Q: The target is a bacterial acyl-CoA-binding protein: MSDLKHAFEQAKGDVQSLPDRPDNDTLLRLYALYKQGAEGDVSGPKPGFFDFVGTAKYEAWEKVKGLSQDEAMQKYVDLVQKLRG

The starting antibody Fv, numbered sequentially along each chain, is: VH: EVQLVESGGGLVQPGGSLRLSCAASGFTFSFFNMNWVRQAPGKGLEWVGEIKSKANSYTTHYAESVKGRFTISRDDSKNSLYLQMNSLKTEDTAVYYCARLPSRDLLDELFPGLEGPWGQGTTVTVSS VL: DIVMTQTPLSLSVTPGQPASISCKSSQSLRDIYGDSLLNWVLQKPGQSPQRLIYEASNRDSGVPDRFSGSGSGTDFTLKISRVEAEDVGVYYCMQYLSPTTFGQGTKLEIK

In silico complex, binder last:
Amino acid sequence: MSDLKHAFEQAKGDVQSLPDRPDNDTLLRLYALYKQGAEGDVSGPKPGFFDFVGTAKYEAWEKVKGLSQDEAMQKYVDLVQKLRG
Amino acid sequence: EVQLVESGGGLVQPGGSLRLSCAASGFTFSFFNMNWVRQAPGKGLEWVGEIKSKANSYTTHYAESVKGRFTISRDDSKNSLYLQMNSLKTEDTAVYYCARLPSRDLLDELFPGLEGPWGQGTTVTVSS
Amino acid sequence: DIVMTQTPLSLSVTPGQPASISCKSSQSLRDIYGDSLLNWVLQKPGQSPQRLIYEASNRDSGVPDRFSGSGSGTDFTLKISRVEAEDVGVYYCMQYLSPTTFGQGTKLEIK
């Protein structure tokens, strides 16, 4: 429990020092896993159609709906680790 | 680990010019928008302006109080942020901080806990 | 620009007593997810500002749990349940929905 949560917070910090900027799809996946790990399933109203960034964020988070918070935290940690090399 | 170090402050006469620098380390500087914030003696914090990251085309934005007089630039190969201040007025007297502030751009908005630290500040005194 | 109004501007508190600081914005700071784009920062005497609370209610790493943030939309509150001597300084709310603006600051002192 505390090891995973510690690793999750560490990974959030590590993303700022990645050697290369992830492409936008990867950034959206990082966002989605972070929100799912921290807050659980997607909630709140879906953004308006013309809010392109907001719609992309909502849809990315929606795609991971149903993962437990622990599963999402572990996947986030793994993805950040893969991106660090 | 993340560090921002400002330099270049000093005493300058009204109408003069001064260039501030900020050296960054501990994060991938080119990923992030960067900001200048100032604090006049005994006063609160005032945002001065920003320069966006490479991914956001390096566009700049300024507070109305400095628009046309101040220019923000950056050199990602040197992990450095700059503030060129021209036509200085006594009301520009302040401690100037460089800072990584949160923003609505995709990278920063996707990682809302990525703010700070602020630098230690460099003092600019505009006086006759 | 979005105007941020803090009250009170100065607060003198006996150690161990609670403190509460209000921040009101001239327009909603809520993004499309309902998150409030408001942070609280503390500037201790002689130091640079440092973040306490992000997105209205999330404590930064290392911030004691006696600090709590609440509110949404236009009305936000920072509470300190039991003020300690190390809490002295100036507290600012800041918004980043539009070009960043700060409240005027609230100076917290110990009686």

A: All structures and changes in binding discussed here are computed, not measured.

Q: What does heavy-chain F32L do in CDR-H1?

A: It is predicted to weaken binding greatly. Heavy-chain Phe32 rests against target Gln16, and leucine may be a poor substitute for that flat aromatic face. The mutant cannot be placed reliably on the target, so this remains an inference.

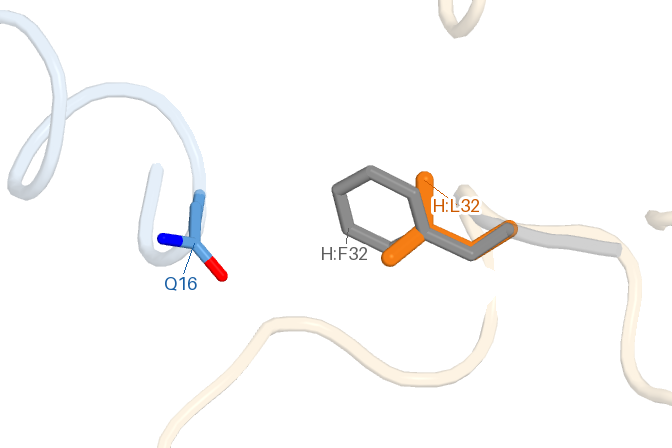
Heavy-chain F32L beside target Gln16, with the old side chain gray, the new one orange and target residues blue. These views use one predicted model apiece and draw its polar contacts as dashes; the text counts only contacts that most of the models share.

Q: And heavy-chain R100N, in CDR-H3?

A: Predicted binding is reduced. Heavy-chain Arg100 hydrogen-bonds to the same target Gln16. Asparagine can also form hydrogen bonds but is probably too short to reach, although the mutant's binding geometry is uncertain.

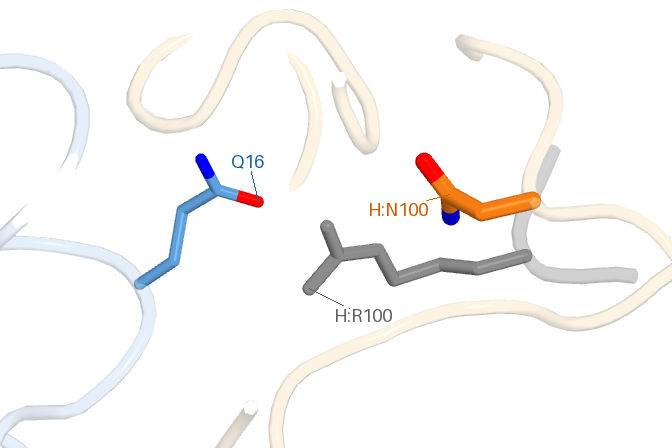
Heavy-chain R100N with target Gln16.

Q: How does heavy-chain G26T fare in CDR-H1?

A: It is about level with the starting design, which remains the current lead. Heavy-chain Gly26 makes a backbone hydrogen bond to target Ser17, whereas threonine only grazes it. Heavy-chain Thr28 gains contact with that serine, perhaps compensating, while heavy-chain Leu110 loses target Leu27.

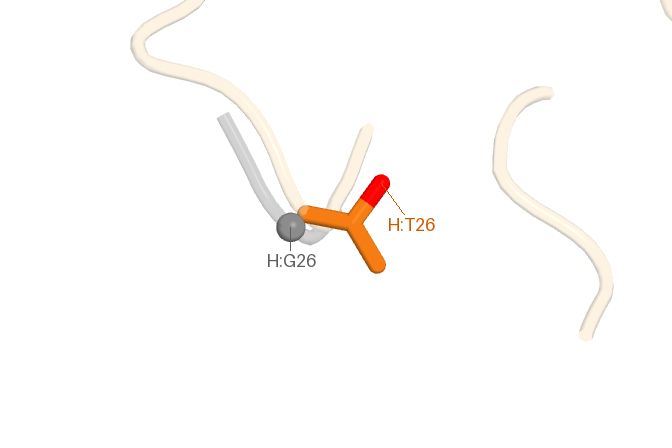
Heavy-chain G26T, with no target residue near enough to draw.

Q: What about its neighbor, heavy-chain F27P?

A: This mutant is far inferior by the score. Heavy-chain Phe27 lies against target Gln16. Proline removes the aromatic ring and restricts the backbone, which could distort CDR-H1, but there is no dependable model of the complex to confirm that.

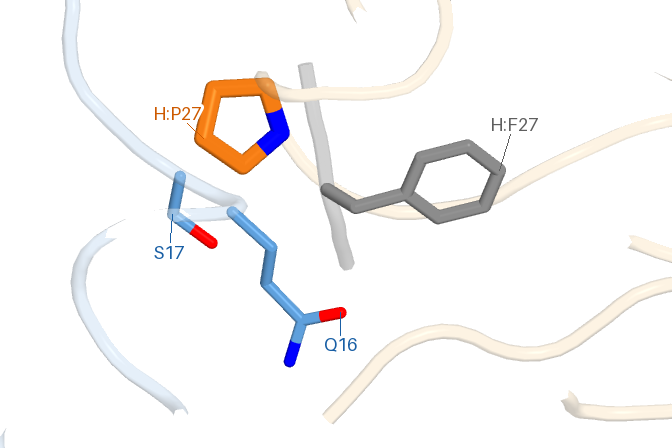
Heavy-chain F27P laid onto the earlier design's pose, with target Gln16 and Ser17.

Q: Heavy-chain F31Y adds a hydroxyl in the same loop. What happens?

A: Predicted binding is sharply reduced. Heavy-chain Phe31 nestles against Leu18, Asp20 and Arg21 in a target loop. There may be no room for a longer side chain, though the mutant's placement is too uncertain to say.

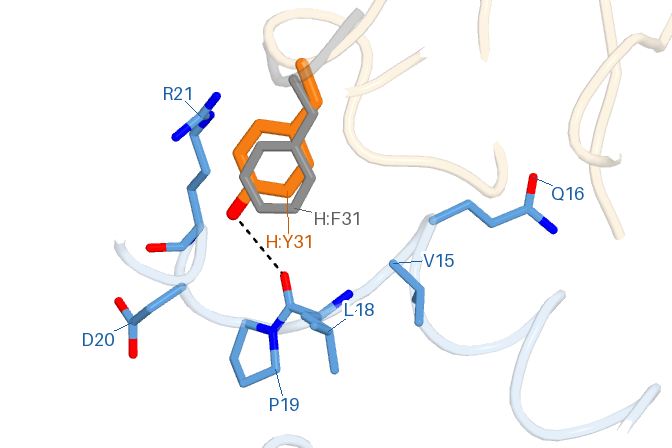
Heavy-chain F31Y with target residues including Leu18, Asp20 and Arg21.

Q: What comes of light-chain I32S, in CDR-L1?

A: Predicted binding is improved, and this becomes the current lead. Light-chain Ile32 touches target Pro47 and Gly54; serine instead sits against target Asp51 and hydrogen-bonds to it. A polar side chain plausibly suits that acidic neighbor better than a hydrocarbon does.

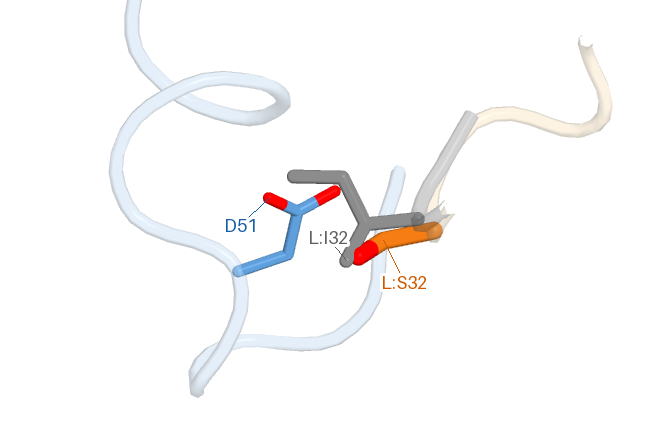
Light-chain I32S near target Asp51, with the old binder laid onto the new pose.

Q: How about heavy-chain L110V/L114V, both in CDR-H3?

A: The pair is inferior to the current lead by the score. Heavy-chain Leu110 reaches target Leu27, Leu28, Tyr31 and Lys57, while valine keeps only Leu27 and Tyr31. Heavy-chain Val114 scarcely reaches target Gln16, which leucine contacts. The shorter side chains probably fit the target's helices more loosely, despite gains elsewhere such as a salt bridge from light-chain Asp35 to target Lys35. Neither change can be blamed alone.

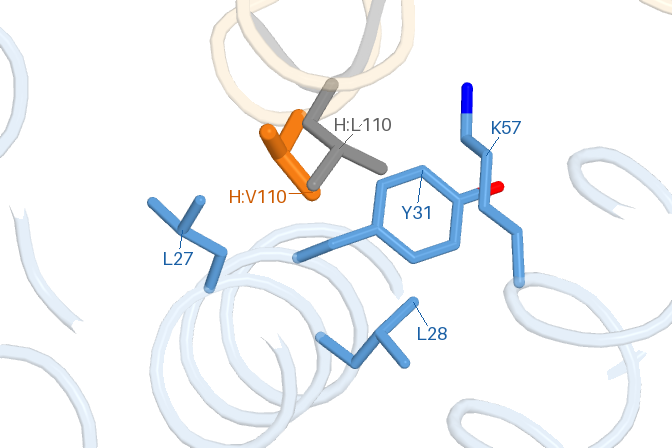
Heavy-chain L110V with target Leu27, Leu28, Tyr31 and Lys57.

Q: What does heavy-chain G113F do in that loop?

A: It is predicted to strengthen binding greatly, and joins light-chain I32S in the current lead. Heavy-chain Gly113 has no lasting contact with the target, whereas phenylalanine lies against target Lys12 and Tyr34. The ring likely fills unused space, where lysine's hydrocarbon stem and tyrosine's ring are suitable partners.

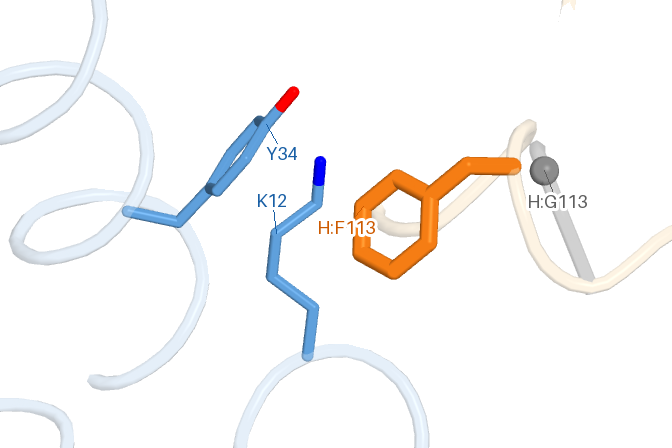
Heavy-chain G113F with target Lys12 and Tyr34.

Q: And heavy-chain L107N/L114D, also in CDR-H3?

A: Together they leave predicted binding much reduced. Heavy-chain Asn107 trades leucine's contact with target Leu27 for hydrogen bonds to target Arg21. Heavy-chain Asp114 loses leucine's hold on target Val15 and Gln16. Nearby, heavy-chain Phe111 and Phe113 lose target Leu30 and Tyr34, respectively. The new polar bonds apparently cannot repay the lost nonpolar packing, though each change's share is unknown.

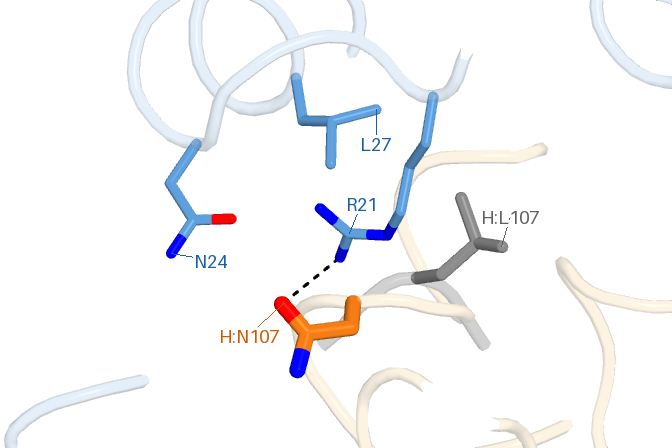
Heavy-chain L107N with target Arg21, Asn24 and Leu27.

Q: What is the result of heavy-chain E109I/E115K, again in CDR-H3?

A: This mutant is superior by the score, so both changes enter the current lead. Heavy-chain Glu109 by now only brushes target Val53 and Lys57, while isoleucine settles against Val53, a natural hydrophobic partner. Neither glutamate nor lysine at heavy-chain position 115 holds a target contact. Better packing or the shift in charge might outweigh the losses, which include hydrogen bonds from heavy-chain Gly26 and Thr28, but the two changes cannot be credited separately.

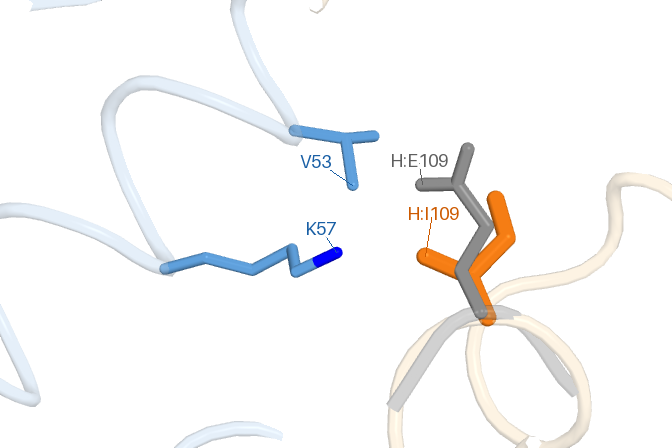
Heavy-chain E109I with target Val53 and Lys57.

Q: Back in CDR-H1, what about heavy-chain F31N?

A: Predicted binding is essentially unchanged, so the current lead keeps phenylalanine. Asparagine gives up the ring's packing against target Leu18 and Asp20, but hydrogen-bonds to the Leu18 backbone and still touches target Arg21. Heavy-chain Asp105 also gains a salt bridge to that arginine. Polar contacts seem able to replace the ring, which suggests that tyrosine's difficulty is its size.

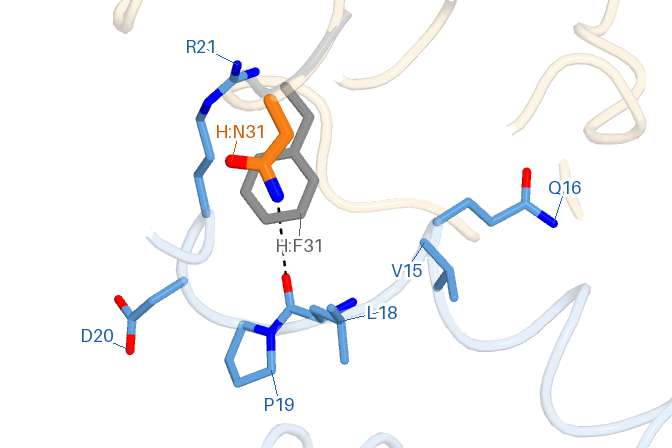
Heavy-chain F31N with target residues including Leu18, Asp20 and Arg21.

Q: How does light-chain S32R fare in CDR-L1?

A: By the score it is about equal, and serine stays. In the current lead, light-chain Ser32 simply rests against target Asp51. Arginine forms a salt bridge there and a hydrogen bond to the backbone of target Phe50, but light-chain Tyr33 loses its backbone hydrogen bond to Asp51. The gains and loss may cancel.

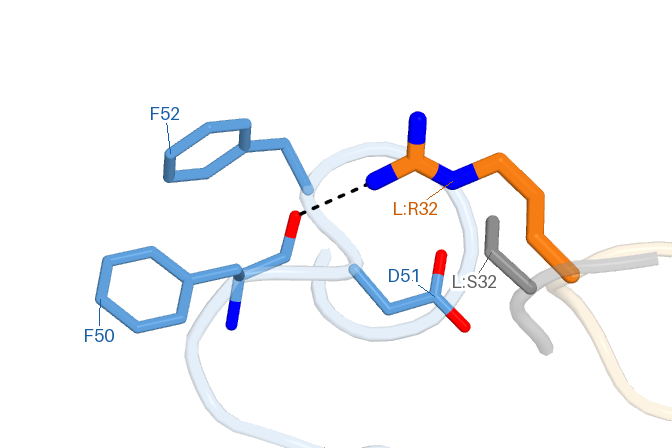
Light-chain S32R with target Phe50, Asp51 and Phe52.

Q: What happens with heavy-chain L114G, in CDR-H3?

A: The change is predicted to weaken binding severely. Heavy-chain Leu114 covers target Val15 and Gln16, and glycine maintains neither contact. Removing the side chain probably leaves a gap and may loosen the loop. This fits the earlier setbacks in mutants carrying valine or aspartate here.

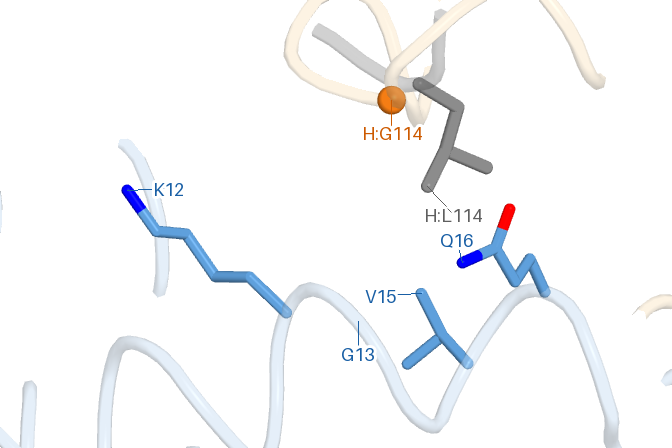
Heavy-chain L114G with target Lys12, Gly13, Val15 and Gln16.

Q: And heavy-chain L107Q, in the same loop?

A: It leaves predicted binding about the same and is not kept. Heavy-chain Leu107 now only skims target Arg21, as does glutamine, so the position appears peripheral. Heavy-chain Pro112 gains contact with target Tyr34 without evident benefit.

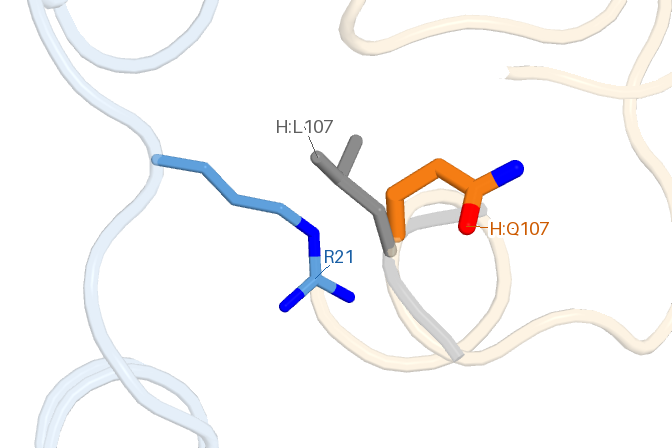
Heavy-chain L107Q with target Arg21.

Q: What about L114G/D31G, the first in heavy-chain CDR-H3 and the second in light-chain CDR-L1?

A: That mutant is far inferior by the score. Heavy-chain Gly114 again loses target Val15 and Gln16, while light-chain position 31 has no stable target contact before or after. Heavy-chain Ile109 and Phe113 also lose target Val53 and Tyr34, respectively, although some contacts form elsewhere. Since heavy-chain L114G is so costly alone, it could explain the drop; the light-chain change evidently does not rescue it.

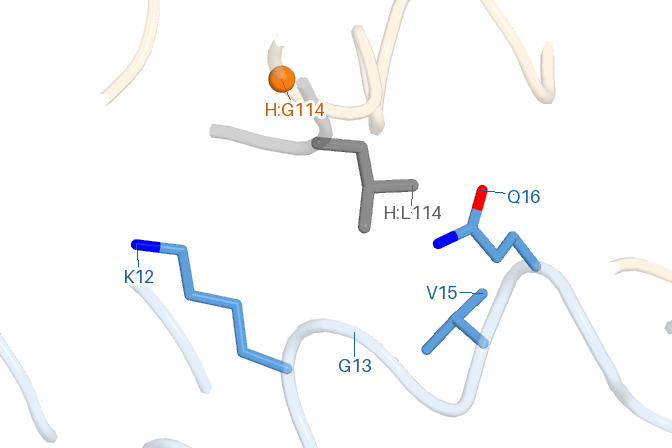
Heavy-chain L114G in the double mutant, with target Lys12, Gly13, Val15 and Gln16.

Q: Which design is best overall?

A: The one carrying light-chain I32S and heavy-chain E109I/G113F/E115K. It is far superior to the start by the score, and its interface is modelled with confidence. Its sequence is: VH: EVQLVESGGGLVQPGGSLRLSCAASGFTFSFFNMNWVRQAPGKGLEWVGEIKSKANSYTTHYAESVKGRFTISRDDSKNSLYLQMNSLKTEDTAVYYCARLPSRDLLDILFPFLKGPWGQGTTVTVSS VL: DIVMTQTPLSLSVTPGQPASISCKSSQSLRDSYGDSLLNWVLQKPGQSPQRLIYEASNRDSGVPDRFSGSGSGTDFTLKISRVEAEDVGVYYCMQYLSPTTFGQGTKLEIK

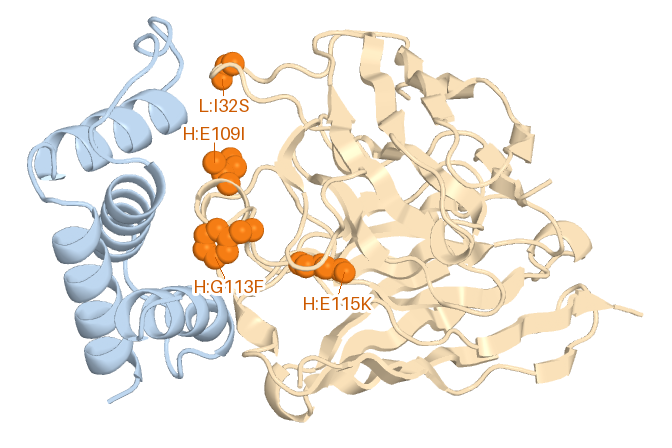
The whole final complex, with the target pale blue, the binder pale orange and side chains that differ from the start as orange spheres.

Q: So what does this target want from a binder?

A: The predictions favor large hydrophobic CDR-H3 side chains against the target's helices. The clearest cases are heavy-chain Phe113 against target Lys12 and Tyr34, and heavy-chain Leu114 against target Val15 and Gln16. Heavy-chain Leu110 and Phe111 extend that surface around target Leu27. Heavy-chain Ile109 meets target Val53, though its benefit is seen only together with Lys115.

They also favor keeping target Gln16 surrounded by heavy-chain residues: the rings of Phe27 and Phe32, the backbone of Thr28 and the long hydrogen-bonding side chain of Arg100. Near target Asp51, light-chain position 32 suits a polar residue, with serine and arginine about equal. Heavy-chain position 31 accepts phenylalanine or asparagine, and 107 accepts leucine or glutamine.

On the heavy chain, the predictions argue against proline at 27, tyrosine at 31, leucine at 32, asparagine at 100 and glycine at 114, as well as the pairs L110V/L114V and L107N/L114D. An extra hydrogen bond or salt bridge does not guarantee improved predicted binding, especially when hydrophobic packing is lost along the way.